A tryptophan, one of a pair on the final strand, marks one edge of the site on a DUF503 domain-containing protein from Bacillales. The site spans several strands, a helix and nearby loops, and the binder is an antibody Fv.

Target sequence: MMASVRCELFIYEAQSLKDKRSVLQSVLRKVRQRCNVSAAETGYQQTWQRAELSLCAVAASKKSAEAELLRALAIIDQAEAAERTLTNWEWA

Starting design: VH: QVQLLESGAELARPGASVKLSCKASGYTITSGIMQWVRQRPGQGLEWIGAIYPSNGDTRYSQKFKGKATLTADTSSSTASMQLSSLASEDSAVYYCARLRHIDSYWGQGTSVTVSS VL: DIQMTQSPSSLSASLGGKVTITCKANQDVHSLLAWYQHKPGKGPRLLIYYASILASGISSRFSGSGSGRDYSFSISNLEPEDAATYYCLQTDSDTRTFGGGTKLEIK

Here is the predicted structure of the unmutated complex.
């Protein structure tokens, strides 16, 4: 079973693409280290205060794939410098 | 500290409009999403809608489309909700709120009373 | 809009007891569901997010569970300050939806 989620992040005080990259790299590193997911920035690459992150999980069941994505979202939502604003779920 | 200060109580006649305001302090309102919730007497909480002050995008509960209009003025750090075509069932306490997934901050509530 | 059906609408329980409240969604909300406590004269307070995770500073007497469309919330070892109205809130959609609420009285 494959599942994906696309989410938009708002980076509160980014004043450059470098500021945004620093926030995203920290978040993505934690997600990749703690979760069995593939994750990447997939949108708003030229915008200082917005990012789209795409995450994908593969598991034996829909419930297990969803649980892994929720663990990843929990890590994202604990970031002090950003807020997750939109979330779109997809199943393959 | 995040604080949301709402405007004062409103008394209106049926068919009128009112505009409620919510001034944010302790953060820049473009750094978050402002949401609006109401509670009618003896009833539960109802989610009305949300505004993204950074770009002006809005989302509305289906029930409140055409009833509520959400705006934000980033220079004054103020979000507003206009309620149109007021009826007695619109008498309620209206909250603005910053509802993140892992925490929330609420205004004190604004009472709107609609009477003939 | 996602519909949330919360039960029961009211209940009464004794100190030291346990209560369970349920919410059912009309579609999968992917465990993106919160539980709030609301007392008269105060703003609502977030207790649980992601169906089962305690918010910062919230007693472990509160717990939540569920997945898909079906969610439960429990309070154990009831205390007088637990008298309040409790709401589920789905946070899966941009157009969020509260359950109808459950008024808890402590007798």
């Amino acid at each position: 079973m494959m599942a994906s989620v696309r989410c938009e992040l708002f980076i509160y005080e980014a004043q450059s693409l470098k500021d945004k990259r620093s926030v995203l790299q920290s978040v993505l590193r934690k997600v990749r280290q703690r979760c069995n997911v593939s994750a990447a920035e997939t949108g708003y690459q030229q915008t200082w205060q917005r990012a789209e992150l795409s995450l994908c999980a593969v598991a034996a069941s829909k419930k297990s794939a969803e649980a892994e994505l929720l663990r990843a979202l929990a890590i994202i939502d604990q970031a002090e410098a950003a807020e997750r604003t939109l979330t779109n779920w997809e199943w393959a | 500290q995040v604080q949301l200060l709402e405007s004062g109580a409103e008394l209106a006649r049926p068919g009128a409009s009112v505009k409620l305001s919510c001034k944010a302090s302790g953060y820049t309102i473009t750094s978050g999403i402002m949401q609006w919730v109401r509670q009618r007497p003896g009833q539960g909480l109802e989610w009305i809608g949300a505004i993204y002050p950074s770009n002006g995008d809005t989302r509305y509960s289906q029930k409140f489309k055409g009833k509520a209009t959400l705006t934000a003025d980033t220079s004054s750090s103020t979000a507003s909700m206009q309620l149109s075509s007021l009826a007695s069932e619109d008498s309620a306490v209206y909250y603005c709120a910053r509802l993140r997934h892992i925490d929330s901050y609420w205004g004190q509530g604004t009472s709107v009373t609609v009477s003939s | 809009d996602i519909q949330m059906t919360q039960s029961p609408s009211s209940l009464s329980a004794s100190l030291g007891g346990k209560v369970t409240i349920t919410c059912k969604a009309n579609q999968d909300v992917h465990s993106l569901l919160a539980w709030y406590q609301h007392k008269p004269g105060k703003g609502p307070r977030l207790l649980i997010y992601y169906a089962s995770i305690l918010a910062s500073g919230i007693s472990s007497r509160f717990s939540g569970s569920g997945s898909g469309r079906d969610y439960s919330f429990s309070i154990s070892n009831l205390e007088p300050e637990d008298a309040a109205t409790y709401y589920c809130l789905q946070t899966d959609s941009d157009t969020r939806t509260f359950g109808g609420g459950t008024k808890l009285e402590i007798k």

Nothing here has been tested at the bench, so structures and binding outcomes alike are computed. Binder residues are marked HC (heavy chain) or LC (light chain) and numbered sequentially along each chain, not by an antibody scheme. Unmarked residues are the target's.

## Candidate 1

Q: What happens with phenylalanine in place of HC Ile33 and glutamine in place of LC His30?

A: Predicted binding is reduced, and the starting design remains the running best. HC Ile33 only grazes Glu83 and Thr85, while LC His30 rests against Trp89. The candidate has no reliable pose, so crowding by the new ring and loss of the tryptophan contact are both just possibilities.

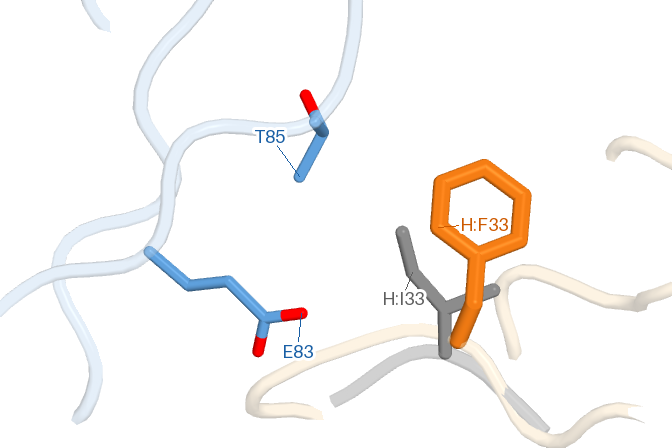
Phenylalanine in place of HC Ile33, overlaid near Glu83 and Thr85, with the old side chain gray, the new one orange and target residues blue. These views use one predicted model apiece and draw its polar contacts as dashes; only those that persist from model to model count as bonds in the text.

## Candidate 2

Q: How does glutamate in place of HC Asp57 fare alongside glutamine in place of LC Tyr50?

A: Predicted affinity rises sharply, and this becomes the running best. HC Asp57 has no steady partner, but glutamate, a carbon longer, forms a salt bridge with Arg50. LC Tyr50 lies on Ala74 and hydrogen-bonds to Asp77 and Arg84; glutamine instead nestles against Leu70 and bonds to its backbone. Either edit could contribute.

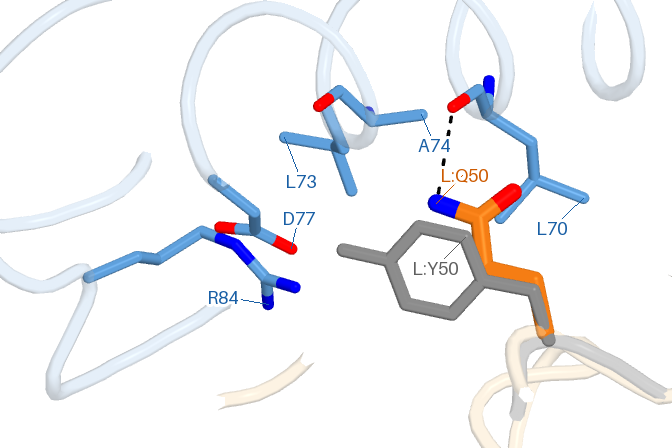
Glutamine in place of LC Tyr50, with Leu70, Ala74, Asp77 and Arg84.

## Candidate 3

Q: What about aspartate in place of HC Glu57, with leucine in place of LC His30?

A: The candidate is expected to be a much weaker binder and is set aside. The edits remove the side chains that pair with Arg50 and lean on Trp89. No trustworthy pose emerges to show what their replacements do.

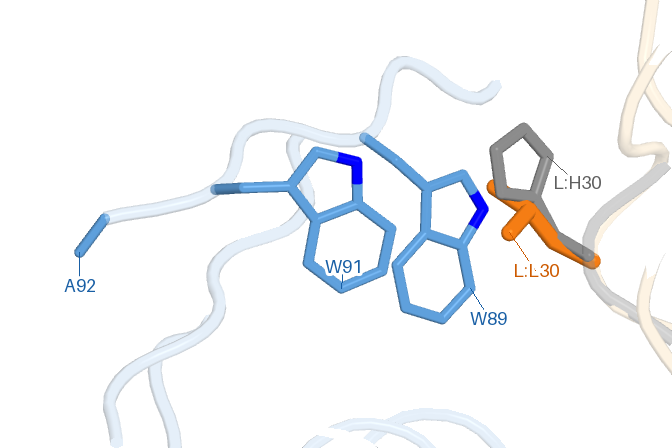
Leucine in place of LC His30, near Trp89 and Trp91.

## Candidate 4

Q: What is the effect of threonine in place of LC Asp94?

A: Predicted binding is essentially unchanged, so the running best stands. Both side chains sit against Leu86, suggesting that this contact needs no charge. A hydrogen bond from HC Ser31 to Glu13 disappears at little apparent cost.

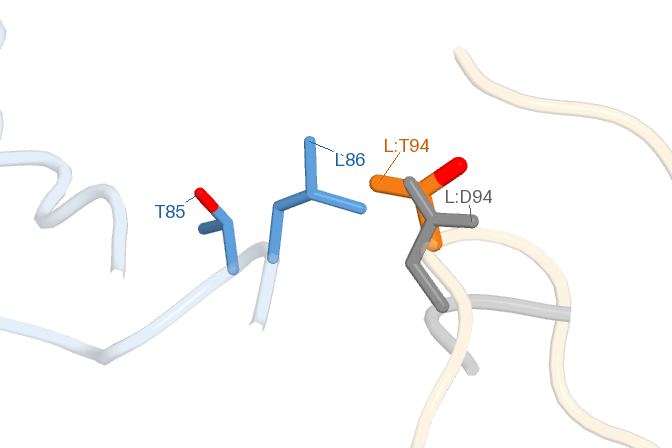
Threonine in place of LC Asp94, beside Thr85 and Leu86.

## Candidate 5

Q: Suppose we put lysine in place of HC His101 and tyrosine in place of LC Gln50?

A: Predicted affinity falls steeply, and neither edit is kept. HC His101 lies against Asp77 and Arg84 and bonds to the Arg84 backbone. In a shifted pose, the lysine residue bonds instead to Tyr12, Glu83 and the backbones of Asp77, Ala79 and Ala82. The tyrosine trades Leu70 for Asp77, and LC Asp94 leaves Leu86. The new bonds apparently cannot make up for the old arrangement.

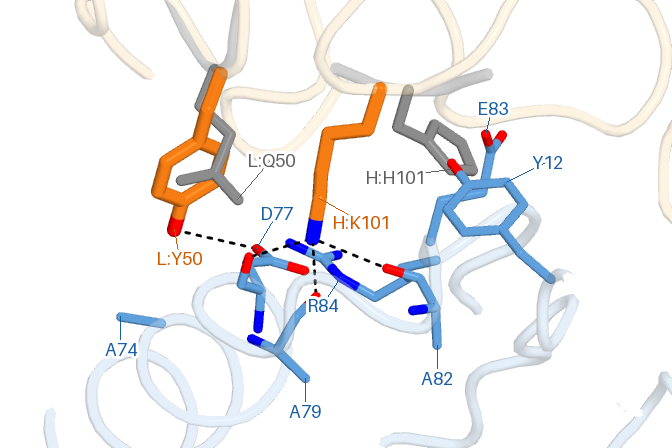
Lysine in place of HC His101 and tyrosine in place of LC Gln50, overlaid near Tyr12, Asp77, Glu83 and Arg84.

## Candidate 6

Q: What follows from proline in place of LC Leu32 and phenylalanine in place of LC Tyr49?

A: This candidate is predicted to bind worse and is dropped. Proline meets Asp77 where leucine covers Leu70 and Thr87, and the framework edit ends a faint contact with Gln78. The binder shifts, parting HC Tyr52 from Thr85 and HC His101 from the Arg84 backbone. Proline's rigid ring may reshape its loop, though the edits are not tested separately.

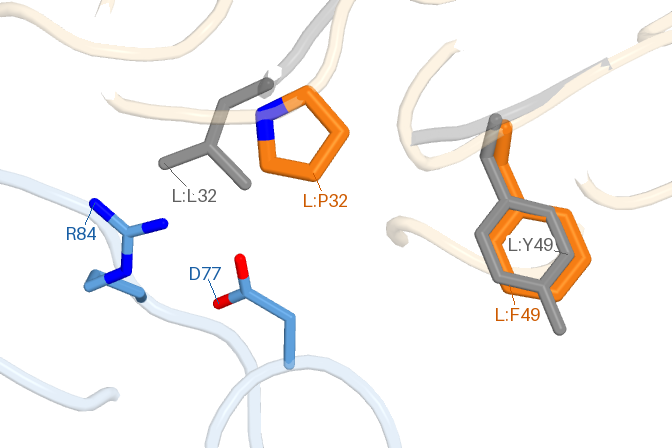
Proline in place of LC Leu32 and phenylalanine in place of LC Tyr49, overlaid with Asp77 and Arg84.

## Candidate 7

Q: And lysine in place of HC Ile102, together with tyrosine in place of LC Asp94?

A: Predicted affinity is lower, so the running best stays. Lysine keeps the Gln78 contact and adds a salt bridge to Glu80, as does HC Arg100, while tyrosine still touches Leu86. LC Gln50 slides from Leu70 toward Ala74, and HC Ser31 loses its bond to Glu13. Salt bridges to a loop may gain little when water competes for the charges.

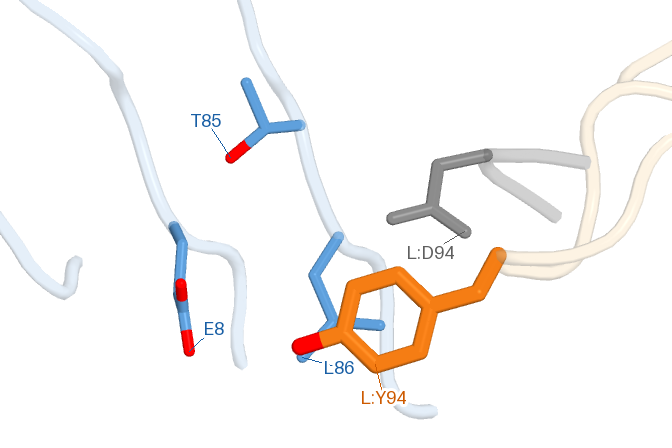
Tyrosine in place of LC Asp94, with Glu8, Thr85 and Leu86.

## Candidate 8

Q: What does threonine in place of HC Ile102 do?

A: Predicted affinity holds about level, and the edit is not adopted. The contact moves from Gln78 to Asp77, and HC Ser31 again lets go of Glu13. Threonine branches next to the backbone like isoleucine, which may let it fit similarly.

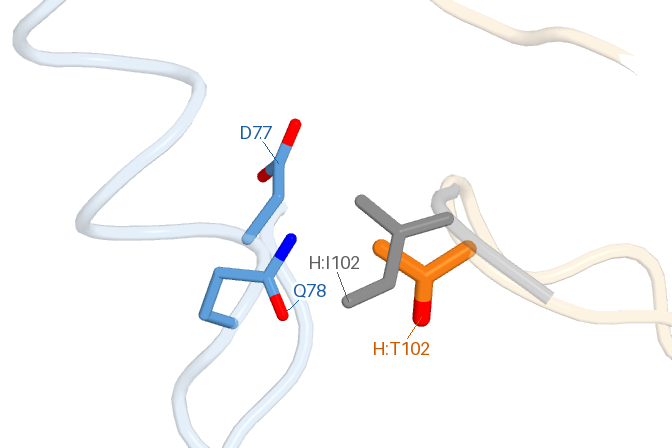
Threonine in place of HC Ile102, beside Asp77 and Gln78.

## Candidate 9

Q: How about asparagine in place of HC Gly32?

A: The candidate is predicted to bind about as well, leaving the running best in place. Asparagine settles on Tyr12, which glycine only brushes. The pose moves, bringing HC Arg100 against Tyr12 but drawing HC Tyr52 off Thr85 and HC His101 off Asp77. Gains and losses seem to cancel.

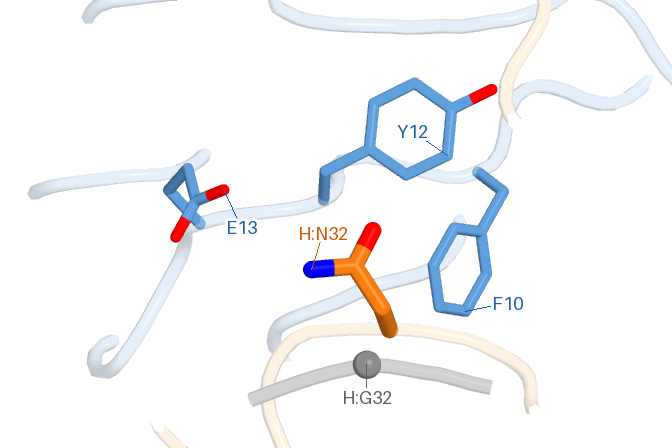
Asparagine in place of HC Gly32, overlaid near Phe10, Tyr12 and Glu13.

## Candidate 10

Q: What comes of serine in place of HC Thr28 and phenylalanine in place of HC Tyr52?

A: Predicted binding is improved, and both edits join the running best. HC position 28 still skims Glu13, and the ring at HC position 52 still lies on Phe10 and Thr85. Shedding a hydroxyl may suit that largely nonpolar patch, but the unchanged contacts do not explain the gain.

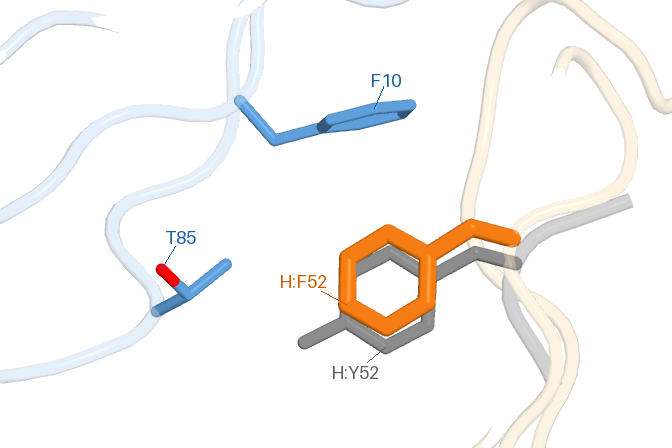
Phenylalanine in place of HC Tyr52, with Phe10 and Thr85.

## Candidate 11

Q: What happens with aspartate in place of LC Leu32 and leucine in place of LC Thr95?

A: This is expected to be a stronger binder, and it takes over as the running best. LC position 32 exchanges packing on Leu70 and Thr87 for a salt bridge with Arg84, despite coming close to the like charge of Asp77. HC Arg100 gains a hydrogen bond to Tyr12 and a salt bridge to Glu83. LC position 95 has no steady contact either way, so the aspartate is the likelier cause, though an indirect effect of leucine is possible.

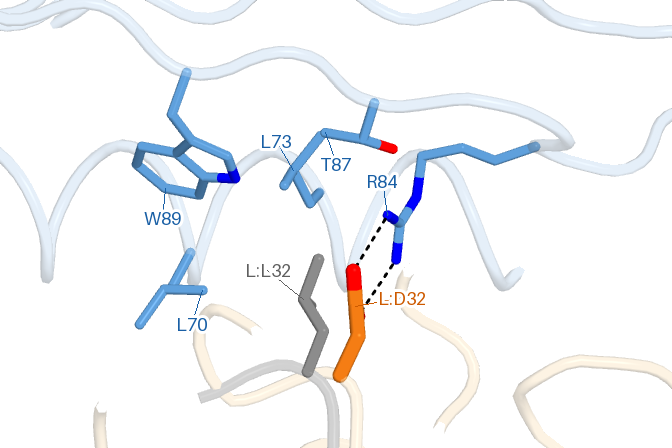
Aspartate in place of LC Leu32, with Leu70, Arg84 and Thr87.

## Candidate 12

Q: How does the design respond to threonine in place of HC Ser31 and tyrosine in place of HC His101?

A: Predicted binding is greatly reduced, and both edits are discarded. HC Ser31 touches Glu13, and HC His101 fits against Asp77 and Arg84. Tyrosine may be too large for that spot, but without a dependable pose the cause stays uncertain.

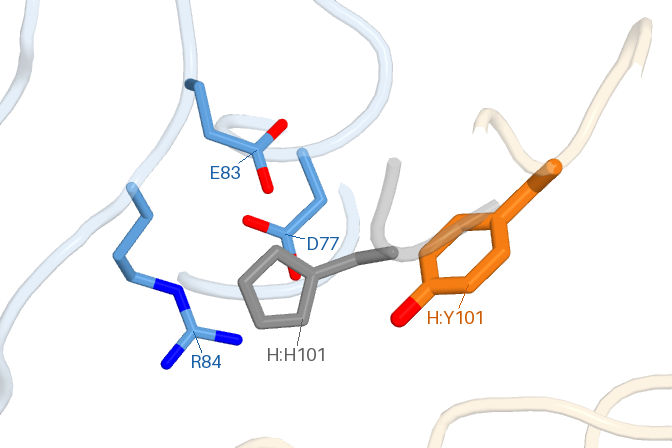
Tyrosine in place of HC His101, overlaid near Asp77, Glu83 and Arg84.

## Candidate 13

Q: What about leucine in place of HC Ile102?

A: The candidate is predicted to bind far worse, so isoleucine stays. Isoleucine rests on Asp77 and Gln78, whereas leucine ends up on Tyr12 in an altered pose, and HC His101 loses its bond to the Arg84 backbone. Since threonine is tolerated here, branching next to the backbone may matter more than greasiness.

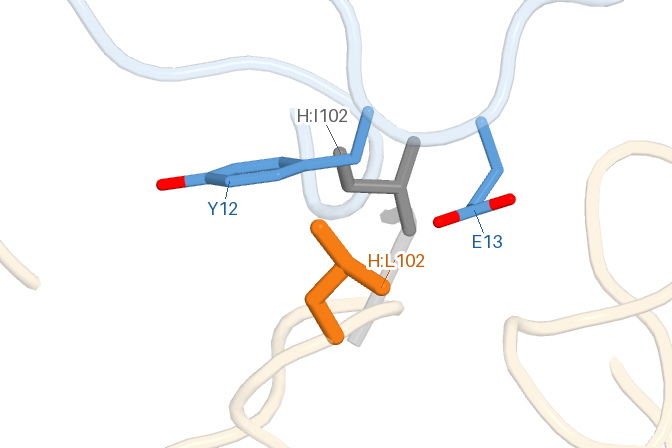
Leucine in place of HC Ile102, overlaid near Tyr12 and Glu13.

## Candidate 14

Q: What does aspartate in place of HC Glu57 do alone?

A: Predicted affinity falls, and glutamate is retained. The Arg50 salt bridge vanishes, and aspartate finds no other steady partner. With the charge the same, this lone edit points to reach as the reason.

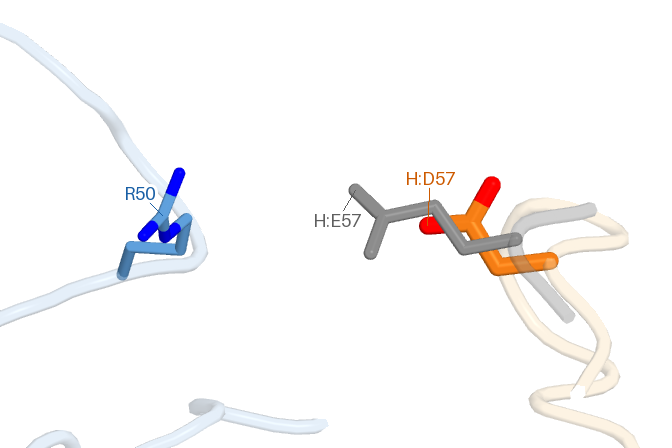
Aspartate in place of HC Glu57, with Arg50.

## Candidate 15

Q: What is the effect of leucine in place of LC Asp92?

A: Predicted affinity is higher, making this the running best. Aspartate, which bonds to Trp89 in the starting design, by now only grazes Thr87; leucine sits against that threonine. HC Ser28 gains a hydrogen bond to Glu13, and LC Asp32 no longer crowds Asp77. Replacing an unpaired charge with nonpolar packing plausibly helps.

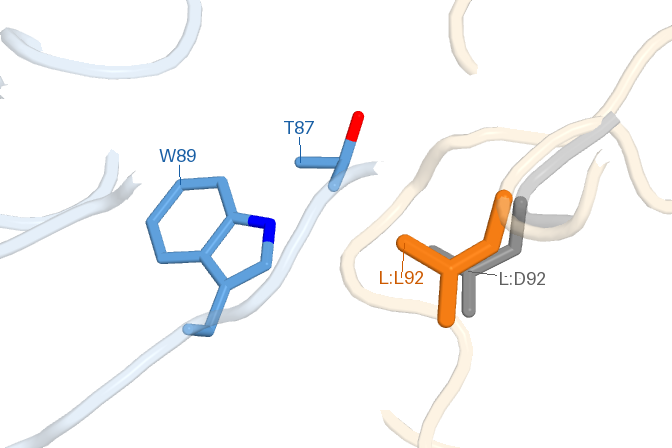
Leucine in place of LC Asp92, beside Thr87 and Trp89.

## Candidate 16

Q: Suppose we put asparagine in place of HC His101 and tyrosine in place of LC Gln50?

A: Predicted binding is sharply reduced, and neither edit is carried forward. Asparagine bonds to Asp77 but gives up histidine's contact with Arg84 and its hydrogen bond to Glu83. Tyrosine leaves Leu70, lying on Ala74 and Asp77 and bonding to Asp77, Arg84 and the Leu73 backbone. HC Arg100 and LC Arg96 both lose their salt bridges to Glu83, which may outweigh the new bonds.

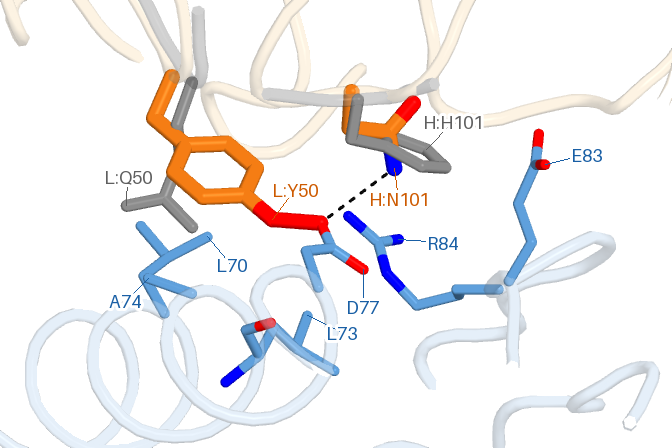
Tyrosine in place of LC Gln50 and asparagine in place of HC His101, with Leu70, Asp77, Glu83 and Arg84.

## Candidate 17

Q: What follows from leucine in place of HC Gly32 and phenylalanine in place of HC Arg100?

A: The candidate is expected to be a far weaker binder and is passed over. HC Arg100 bonds to Tyr12 and the backbones of Asp77, Ala79 and Ala82, and pairs with Glu83. Phenylalanine can do none of this and simply leans on Tyr12. Leucine barely reaches Phe10 and Tyr12, while HC Ser28 and HC Thr30 release Glu13. Losing the arginine network is the likeliest explanation.

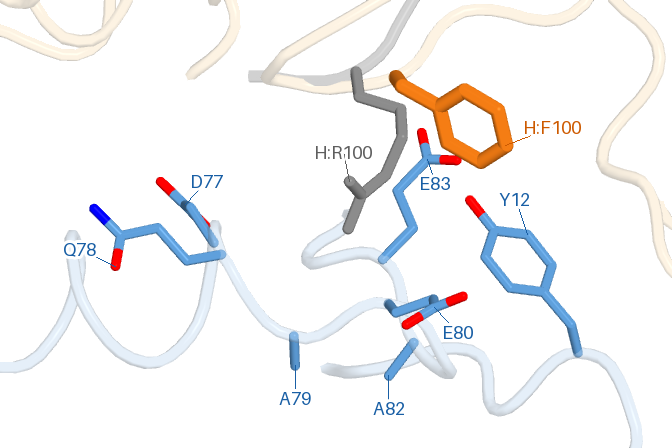
Phenylalanine in place of HC Arg100, with Tyr12, Asp77, Ala79, Ala82 and Glu83.

## Candidate 18

Q: On the current running best, how does lysine in place of HC His101 fare with tyrosine in place of LC Gln50?

A: Predicted affinity is much lower, and the running best stands. Lysine stays against Asp77 and Arg84, but brings a positive charge close to that arginine and lacks histidine's bond to Glu83. Tyrosine moves from Leu70 to Ala74 and Asp77. HC Arg100 loses Glu83, and LC Ser31 loses Leu70. Charge repulsion may contribute, although the edits cannot be separated.

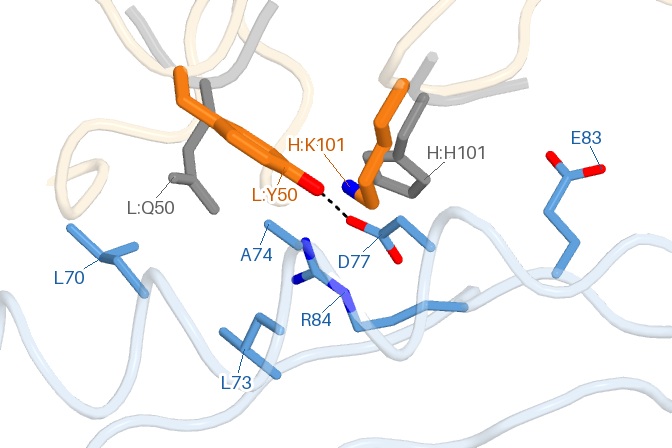
Lysine in place of HC His101 and tyrosine in place of LC Gln50, with Leu70, Asp77, Glu83 and Arg84.

## The final design

Candidate 15 is the overall best, with a confidently modelled interface and far higher predicted affinity than the start. Its edits are HC Ser28, HC Phe52, HC Glu57, LC Asp32, LC Gln50, LC Leu92 and LC Leu95.

Final sequence: VH: QVQLLESGAELARPGASVKLSCKASGYSITSGIMQWVRQRPGQGLEWIGAIFPSNGETRYSQKFKGKATLTADTSSSTASMQLSSLASEDSAVYYCARLRHIDSYWGQGTSVTVSS VL: DIQMTQSPSSLSASLGGKVTITCKANQDVHSDLAWYQHKPGKGPRLLIYQASILASGISSRFSGSGSGRDYSFSISNLEPEDAATYYCLQTLSDLRTFGGGTKLEIK

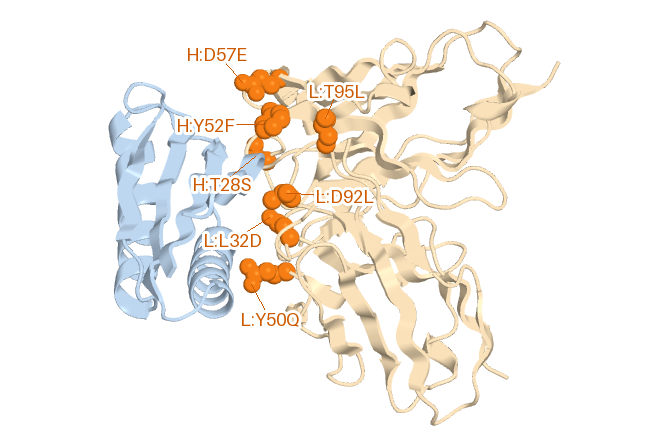
The whole final complex, target pale blue and binder pale orange, with side chains that differ from the start as orange spheres.

## What this target wants

At the center, the predictions favor arginine at HC position 100, engaging Tyr12, Glu83 and nearby backbone, and histidine at HC position 101, against Asp77 and Arg84. HC position 102 suits isoleucine or threonine. Around this core they favor acids that reach the target's arginines: HC Glu57 for Arg50 and LC Asp32 for Arg84.

The favored design also sets nonpolar side chains on the strands, HC Phe52 on Phe10 and Thr85 and LC Leu92 on Thr87. Small hydroxyl-bearing HC residues meet Glu13, LC Gln50 holds Leu70, and LC His30 lies against Trp89 and Trp91. Several of these choices are tested only in pairs.

The predictions argue against shortening HC Glu57 or putting leucine at HC position 102. Less directly, they discourage replacing HC Arg100, HC His101 or LC His30, restoring LC Tyr50, or placing proline at LC position 32. Extra polar contacts bring no predicted gain when they cost the binder its hold around Glu83 and Arg84.